Client: The target is an ArsR/SmtB family transcription factor from Gulosibacter: MSNSPALPSPARRGSGFAWPGRVGDEAISADAAAALADALAIVADTARIRILSLLASHDPRPMTVTELTEALGCSQATVSHHLKLLVAAEVVTVERAGNWRLYRPDADALGRLIASVSTHD

The starting nanobody, numbered sequentially, is: QVQLVESGGGLVQPGGSLRLSCAASGFTFSEYDMYWVRQAPGKGPEWLSHMFDILNKTKYTDSVKGRFTISRDNAKNTLYLQMNSLKPDDTAVYYCVAEDWDNPEDTYWGQGTQVTVSS

The predicted pose of the binder on its target:
Amino acid sequence: MSNSPALPSPARRGSGFAWPGRVGDEAISADAAAALADALAIVADTARIRILSLLASHDPRPMTVTELTEALGCSQATVSHHLKLLVAAEVVTVERAGNWRLYRPDADALGRLIASVSTHD
Amino acid sequence: QVQLVESGGGLVQPGGSLRLSCAASGFTFSEYDMYWVRQAPGKGPEWLSHMFDILNKTKYTDSVKGRFTISRDNAKNTLYLQMNSLKPDDTAVYYCVAEDWDNPEDTYWGQGTQVTVSS
Repeated sequence: MSNSPALPSPARRGSGFAWPGRVGDEAISADAAAALADALAIVADTARIRILSLLASHDPRPMTVTELTEALGCSQATVSHHLKLLVAAEVVTVERAGNWRLYRPDADALGRLIASVSTHD
Repeated sequence: QVQLVESGGGLVQPGGSLRLSCAASGFTFSEYDMYWVRQAPGKGPEWLSHMFDILNKTKYTDSVKGRFTISRDNAKNTLYLQMNSLKPDDTAVYYCVAEDWDNPEDTYWGQGTQVTVSS
């Protein structure tokens, strides 16, 4: 193992582990569970994680598809498809400046998504 | 050849409703992201609503959320905008836009339809 902190162990069920989407004492509804699952599935992709990391490293300056394409080495069509998924999942925002699309991370939305599956004691 | 033809605009009093239509041809309607965009006099374009071609997802800008509804009829290749509770600030030319995110140069605009909300 590197010098990085180890991830929390799941050795104890429920102890130090928060159930996804729990707020107070209420179990997650079916609709909320579906929305959470859809968002997590969209983020759970190597290229999309790399896009989020690139956007975050350039924040507050937005990035274009061309800039992301150059950084990732994928086709523009591939990057555009990934960006559409991330925008639909609301973890990336798009602003239009003339004919350009400018992309930014929604750090609060991503933070809330990750917090939904994080553990706590 | 891609064509987008908006209709259904007109003069309406505040609090009224209109339904805009956009007849689409020359492309596979379900494979394009579809939008309604409006432009008021002296202002830049405002992108009001987005119907994604994937995930059965729609989005709205805050100024119209709850009042406007985007929908489509695939049998007629027609996009709709139902506009309720209209305000004078909604006065603008309304455009239907088809966008291919994979090929951004393949973005098509209709000619627009005028909506005027006035007493």

Consultant: None of these binders has been made or assayed, so all structures and binding effects are predictions.

Client: The first candidate is F29I/E31K/L55A/D100P. The binder's Leu55, in CDR2, rests on target Leu85, while the other three make no steady contact. What happens?

Consultant: Predicted affinity falls sharply, and no reliable pose emerges. Alanine may be too short to cover target Leu85, and proline may constrain CDR3, but these effects cannot be separated.

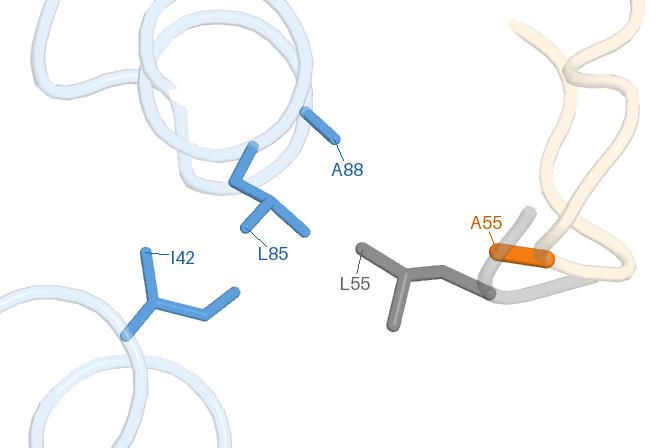
L55A beside target Ile42, Leu85 and Ala88, with the old side chain gray, the new one orange and target residues blue. Each close-up shows one of several predicted models, with close polar atoms joined by dashes; the discussion ignores those that don't recur across predictions.

Client: What about L55K/E99P/D102L/P104Y? Besides the Leu55 contact, this involves CDR3, where Glu99 forms a salt bridge with target Arg96, Asp102 lies against target Ala77, and Pro104 grazes target Arg101.

Consultant: Computed binding goes far down, with no dependable placement. Proline cannot keep the salt bridge, and lysine brings charge to a hydrophobic contact, so either could contribute.

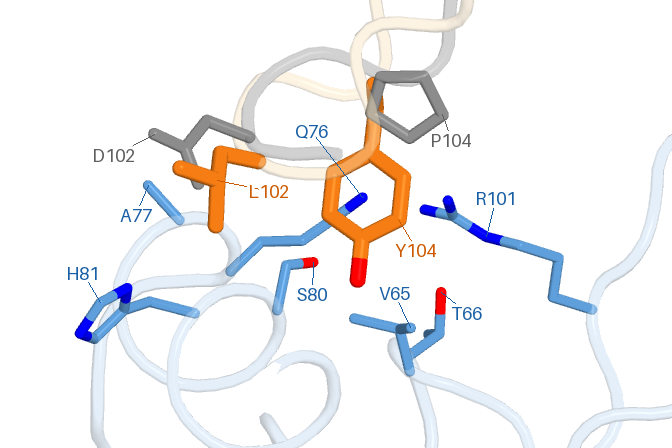
P104Y and D102L near target Thr66, Ala77 and Arg101.

Client: And D53F/K59P, both in CDR2? The binder's Asp53 pairs with target Lys84, and its Lys59 just brushes target Val87.

Consultant: That is a large predicted loss, and the pose is uncertain. Phenylalanine offers the lysine's charged tip no polar partner, and proline may distort the binder's backbone.

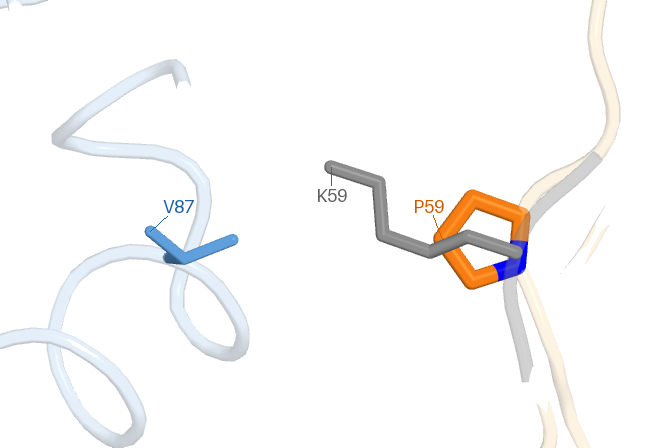
K59P beside target Val87.

Client: How does D33E/I54V fare? Asp33, in CDR1, packs against target Lys84 and forms a salt bridge with it. Ile54, in CDR2, lies on target Lys84 and Leu85.

Consultant: Predicted affinity decreases. Both new residues keep those contacts, and the binder's Asp53 now packs on target Lys84. However, its Tyr35 stops packing on target Arg96, and its Phe52 on target Lys84. Those indirect losses may outweigh the gain.

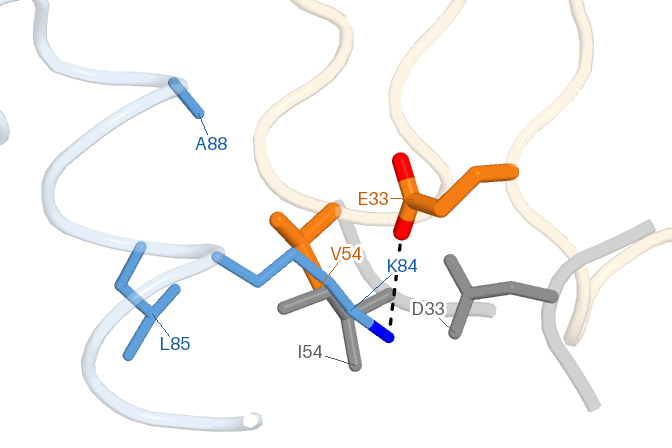
I54V and D33E beside target Lys84, Leu85 and Ala88.

Client: Take Y35G/D53V/L55N/D102E. The binder's Tyr35 hydrogen-bonds to and packs against target Arg96. The other three meet target Lys84, Leu85 and Ala77, respectively.

Consultant: This is predicted to weaken binding, and the contacts cannot be assigned reliably. Valine at 53 and asparagine at 55 invert the local chemistry, perhaps leaving a nonpolar group facing a charge and a polar one facing leucine.

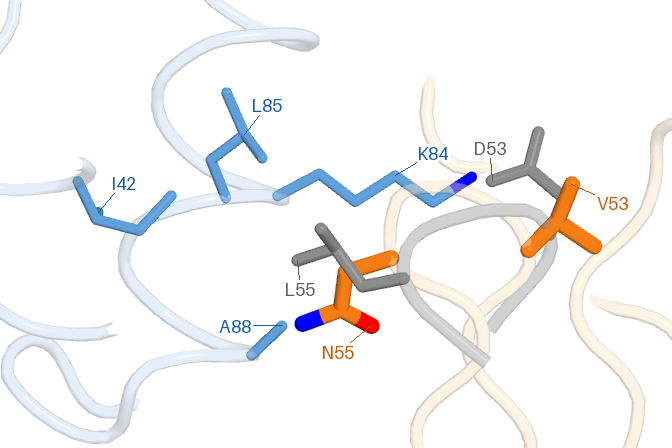
L55N and D53V near target Ile42, Lys84 and Leu85.

Client: What of D33E/Y35Q/K57W/E99Q? The binder's Lys57, in CDR2, packs on target Ala88, bonds to its backbone and pairs with target Glu90. Asp33 holds target Lys84, while Tyr35 and Glu99 share target Arg96.

Consultant: Predicted affinity drops steeply, without a trustworthy pose. Tryptophan and glutamine cannot form the salt bridges to target Glu90 and Arg96, which may be part of the cost.

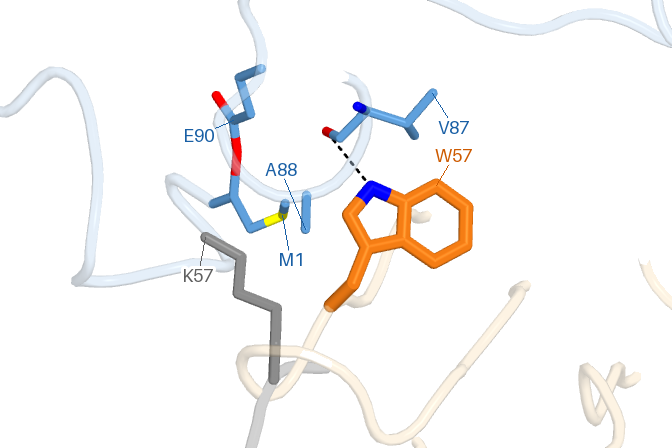
K57W near target Val87, Ala88 and Glu90.

Client: Consider Y35F/D53R/I54D/W101S. The first three touch target Arg96, Lys84 and Leu85. Trp101, in CDR3, nestles among target Leu83, Lys84, Val87, Arg101 and Tyr103, with a backbone bond to that arginine.

Consultant: The predicted loss is large, and no clear binding mode remains. Serine cannot fill the space of a tryptophan, and arginine at 53 may repel target Lys84. Both are plausible causes.

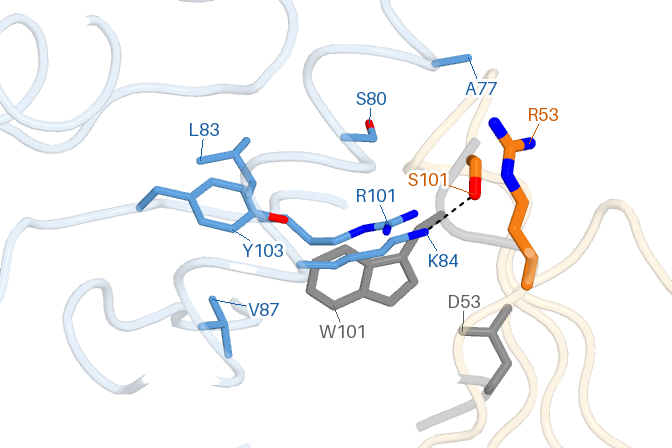
W101S and D53R near target Leu83, Lys84, Val87 and Tyr103.

Client: How about D33E/D53N/D100N/P104D? The binder's Asp33 and Asp53 both pair with target Lys84. Asp100 has no steady partner, and Pro104 only skims target Arg101.

Consultant: Predicted affinity rises, and this becomes the working design. The pose shifts. Glu33 keeps the salt bridge, while Asn53 hydrogen-bonds to and packs on target Lys84. Asn100 makes a backbone bond to target Arg101. Asp104 packs against target Thr64 and Trp100, bonds to the backbones of target Val65 and Thr66 and to the latter's side chain, and pairs backbone to backbone with target Arg101.

Elsewhere, the binder's Asp102 gains bonds to target Gln76 and Ser80, and its Glu99 packs on target Arg101. Tyr35 and Phe52 lose some packing, and Lys57 loses its salt bridge. The new CDR3 network probably compensates: unlike proline, aspartate has a backbone NH to donate and a carboxylate to accept bonds. Still, no single swap can take the credit.

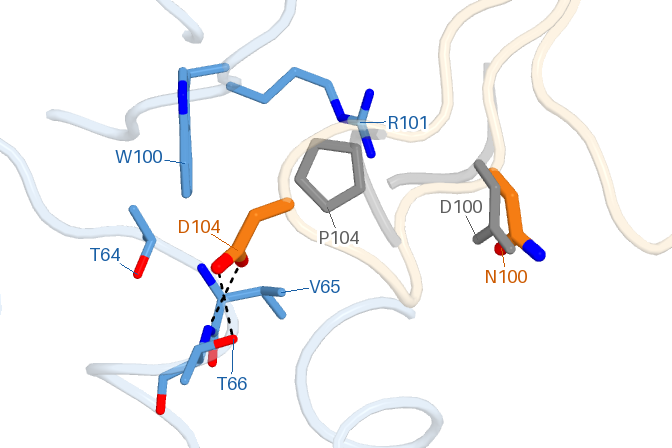
P104D and D100N near target Thr64, Val65, Thr66, Trp100 and Arg101.

Client: From there, what does I54V/N100F/D104S/D106E do? The binder's Ile54 now touches target His81, Lys84 and Leu85. Asn100 and Asp104 make the bonds just described, and Asp106 grazes target Arg101.

Consultant: Computed binding goes down markedly, with the pose unresolved. Serine is shorter than aspartate and uncharged, so it may not sustain the network around target Thr66.

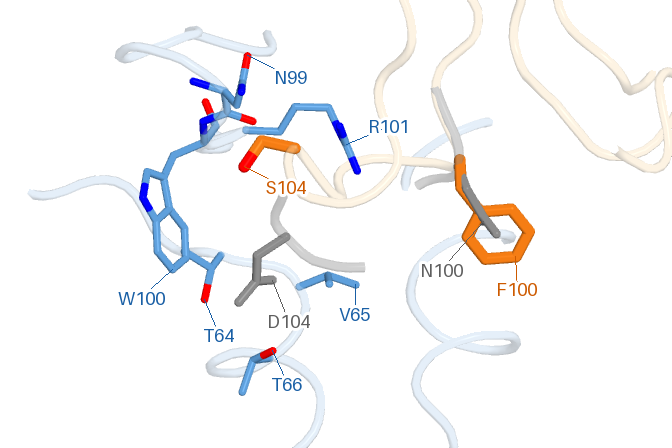
D104S and N100F near target Thr64, Thr66 and Arg101.

Client: And I54R/L55V/E99S/E105Y? The first two sit on the helix carrying target Leu85. The binder's Glu99 bridges target Arg96 and Arg101, while Glu105 packs on target Asn99 and Trp100, hydrogen-bonding to the latter.

Consultant: It is predicted to weaken binding greatly, and gives no credible pose. Removing two acids and adding an arginine probably suits this basic surface poorly.

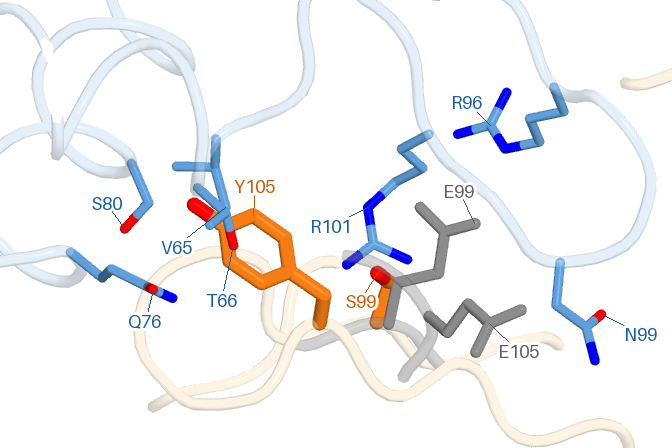
E105Y and E99S near target Arg96, Asn99 and Arg101.

Client: What about Y35V/I54V? The binder's Tyr35 hydrogen-bonds to target Arg96, and Ile54 covers target His81, Lys84 and Leu85.

Consultant: Predicted affinity increases, so both swaps enter the working design. Val35 hardly reaches target Arg96, and Val54 keeps target Lys84 and Leu85 but gives up His81. Meanwhile, the binder's Glu99 packs on target Arg96, Leu55 reaches target Ile42, and Thr107 bonds to the backbone of target Asn99. Smaller side chains may let their neighbors settle closer. I54V also appears in two losing candidates, so its value alone is unclear.

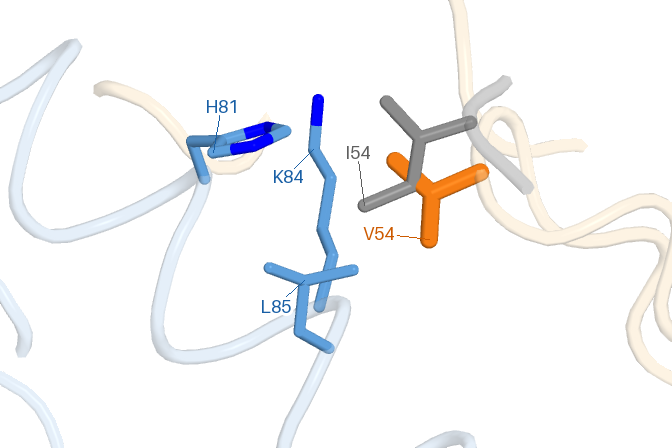
I54V beside target His81, Lys84 and Leu85.

Client: Take L55A/K59S/D102E/N103M. The binder's Leu55 lies on target Ile42 and Leu85, and Lys59 brushes target Val87 and Glu90. Asp102 touches target Gln76, Ala77 and Ser80, and Asn103 makes a backbone bond to target Arg101.

Consultant: Predicted affinity falls a long way, and the placement is unreliable. Alanine likely sacrifices hydrophobic packing, while glutamate may be too long for the bonds that Asp102 makes.

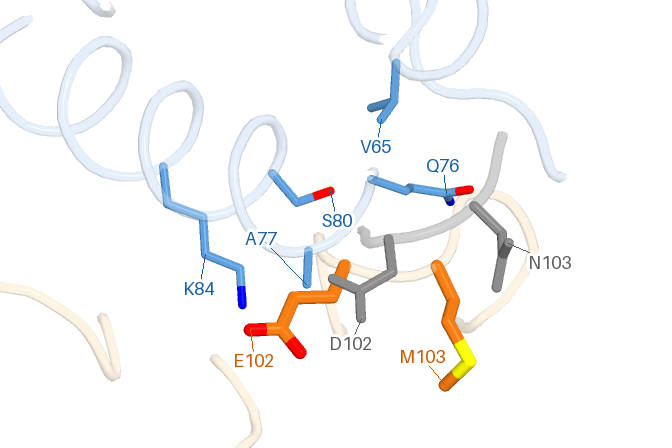
D102E and N103M near target Gln76, Ala77 and Ser80.

Client: How does F29I/T58V/N103Y/D106Q fare? The binder's Phe29, in CDR1, has no steady contact, and Thr58, in CDR2, hydrogen-bonds to target Asn3. Asn103 and Asp106 both make backbone bonds to target Arg101.

Consultant: It brings a predicted gain and becomes the working design. The binder's Tyr103 and Gln106 keep their backbone bonds, which may be why these positions tolerate new side chains. Ile29 and Val58 have no lasting target contact, and Leu55 leaves target Ile42. The contacts do not explain the improvement.

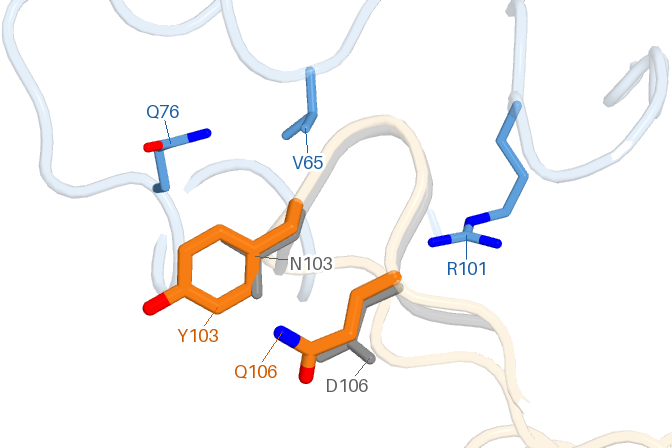
N103Y and D106Q near target Val65, Gln76 and Arg101.

Client: What of H50D/V54W/W101V/T107N? The binder's His50 skims target Arg96, and Val54 rests on target Lys84 and Leu85. Trp101 fills its hydrophobic site, now including target Val94, and Thr107 bonds to target Asn99 and Arg101.

Consultant: Computed binding goes far down, with no convincing pose. Valine is hydrophobic but probably too small to replace the ring at 101, and tryptophan may crowd position 54.

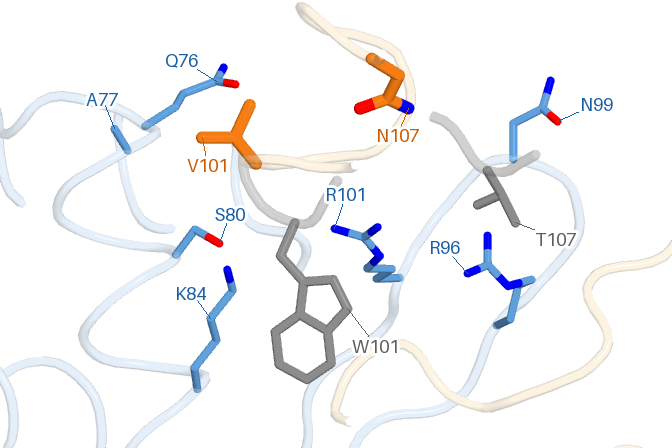
W101V and T107N near target Lys84, Asn99 and Arg101.

Client: And H50V/V54Y/L55I/E99H? The binder's His50 lightly contacts target Arg96, and Val54 and Leu55 share target Leu85. Glu99 packs on target Arg96 and Arg101, with a salt bridge to the former.

Consultant: Predicted affinity decreases substantially, leaving the pose in doubt. Histidine lacks the negative charge to pair with arginine, and tyrosine may be too bulky against the target helix.

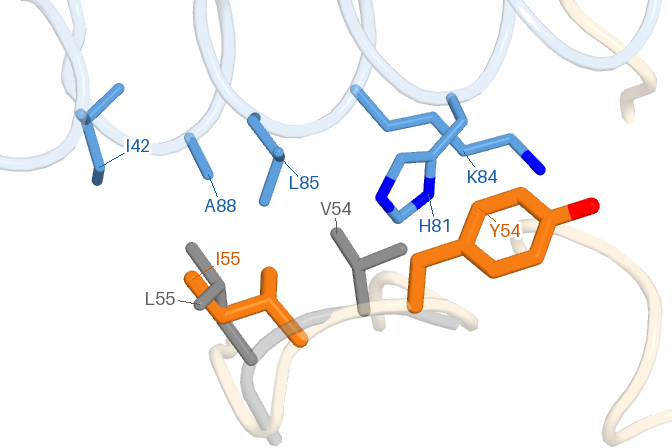
V54Y and L55I near target His81, Lys84 and Leu85.

Client: Consider N53K/D102Y/D104P/E105D. The binder's Asn53 bonds to target Lys84, Asp102 to target Gln76 and Ser80, Asp104 to target Val65, Thr66 and Arg101, and Glu105 to target Trp100.

Consultant: The result is a heavy predicted loss with no settled pose. Restoring proline at 104 removes the groups behind much of the CDR3 network, and lysine at 53 would face another lysine. Either may matter.

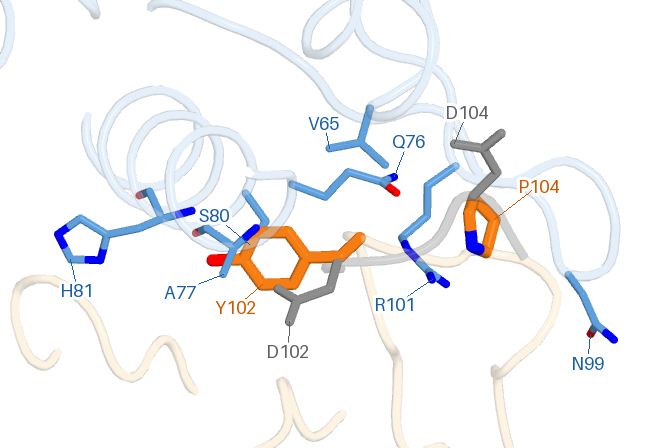
D104P and D102Y near target Val65, Gln76, Ser80 and Arg101.

Client: How about N53V/K57R/E99V/E105D? The binder's Asn53 holds target Lys84, Lys57 rests on target Ala88, Glu99 pairs with target Arg96, and Glu105 meets target Asn99 and Trp100.

Consultant: Predicted affinity falls sharply, and the binder cannot be placed reliably. The valines remove polar partners for two positive charges, a likely cost, and aspartate may fall short of target Trp100.

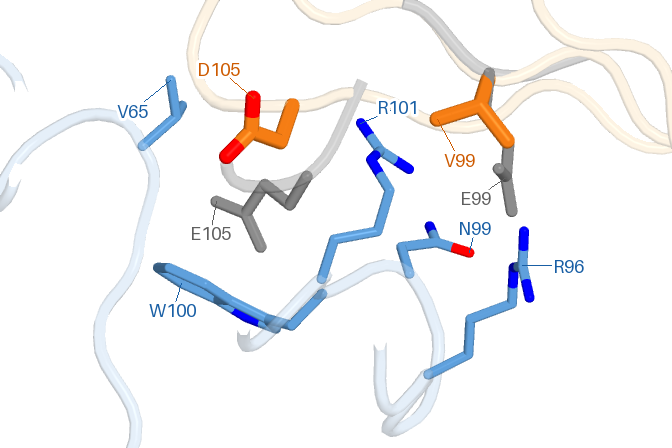
E105D and E99V near target Arg96, Asn99 and Trp100.

Client: Which design is best overall?

Consultant: The working design carrying F29I/D33E/Y35V/D53N/I54V/T58V/D100N/N103Y/P104D/D106Q. Its predicted affinity is far above that of the start, and its interface is modelled with confidence.

Its sequence is: QVQLVESGGGLVQPGGSLRLSCAASGFTISEYEMVWVRQAPGKGPEWLSHMFNVLNKVKYTDSVKGRFTISRDNAKNTLYLQMNSLKPDDTAVYYCVAENWDYDEQTYWGQGTQVTVSS

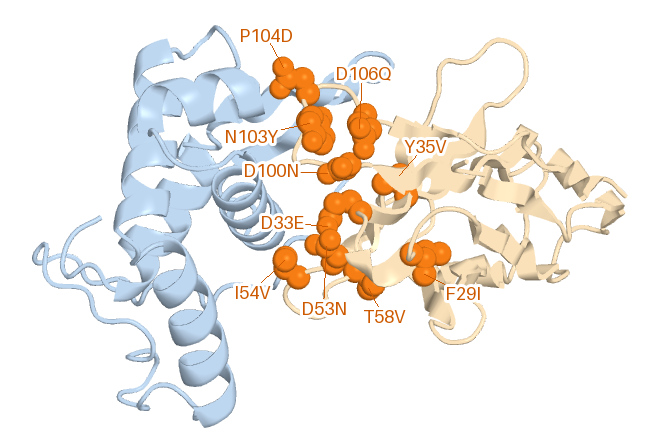
The final complex, with the target pale blue, the binder pale orange and side chains that differ from the start as orange spheres.

Client: So what does this target want from a binder?

Consultant: The predictions favor hydrophobic packing surrounded by acidic and polar partners. The binder's Trp101 supplies a large ring between the target's helix, at Leu83 and Val87, and its strands, at Val94 and Tyr103. Phe52, Val54 and Leu55 cover target Leu85, Val87 and Ala88, with a modest aliphatic side chain favored at 54 and leucine at 55.

For target Lys84, they favor an acid at binder position 33 and a small polar residue at 53. Target Arg96 is met by the binder's Glu99 and framework Trp47. In CDR3, Asp102 bonds to target Gln76 and Ser80, Asp104 to target Val65 and Thr66, and Glu105 to target Trp100, while backbone bonds hold target Arg101.

The predictions argue against shrinking binder Trp101, losing the acid at 99, replacing Leu55 or the acids at 102, 104 and 105, putting bulk or charge at 54, and placing positive or hydrophobic residues at 53. Since every candidate combines swaps, these are patterns, and no single position's effect is isolated.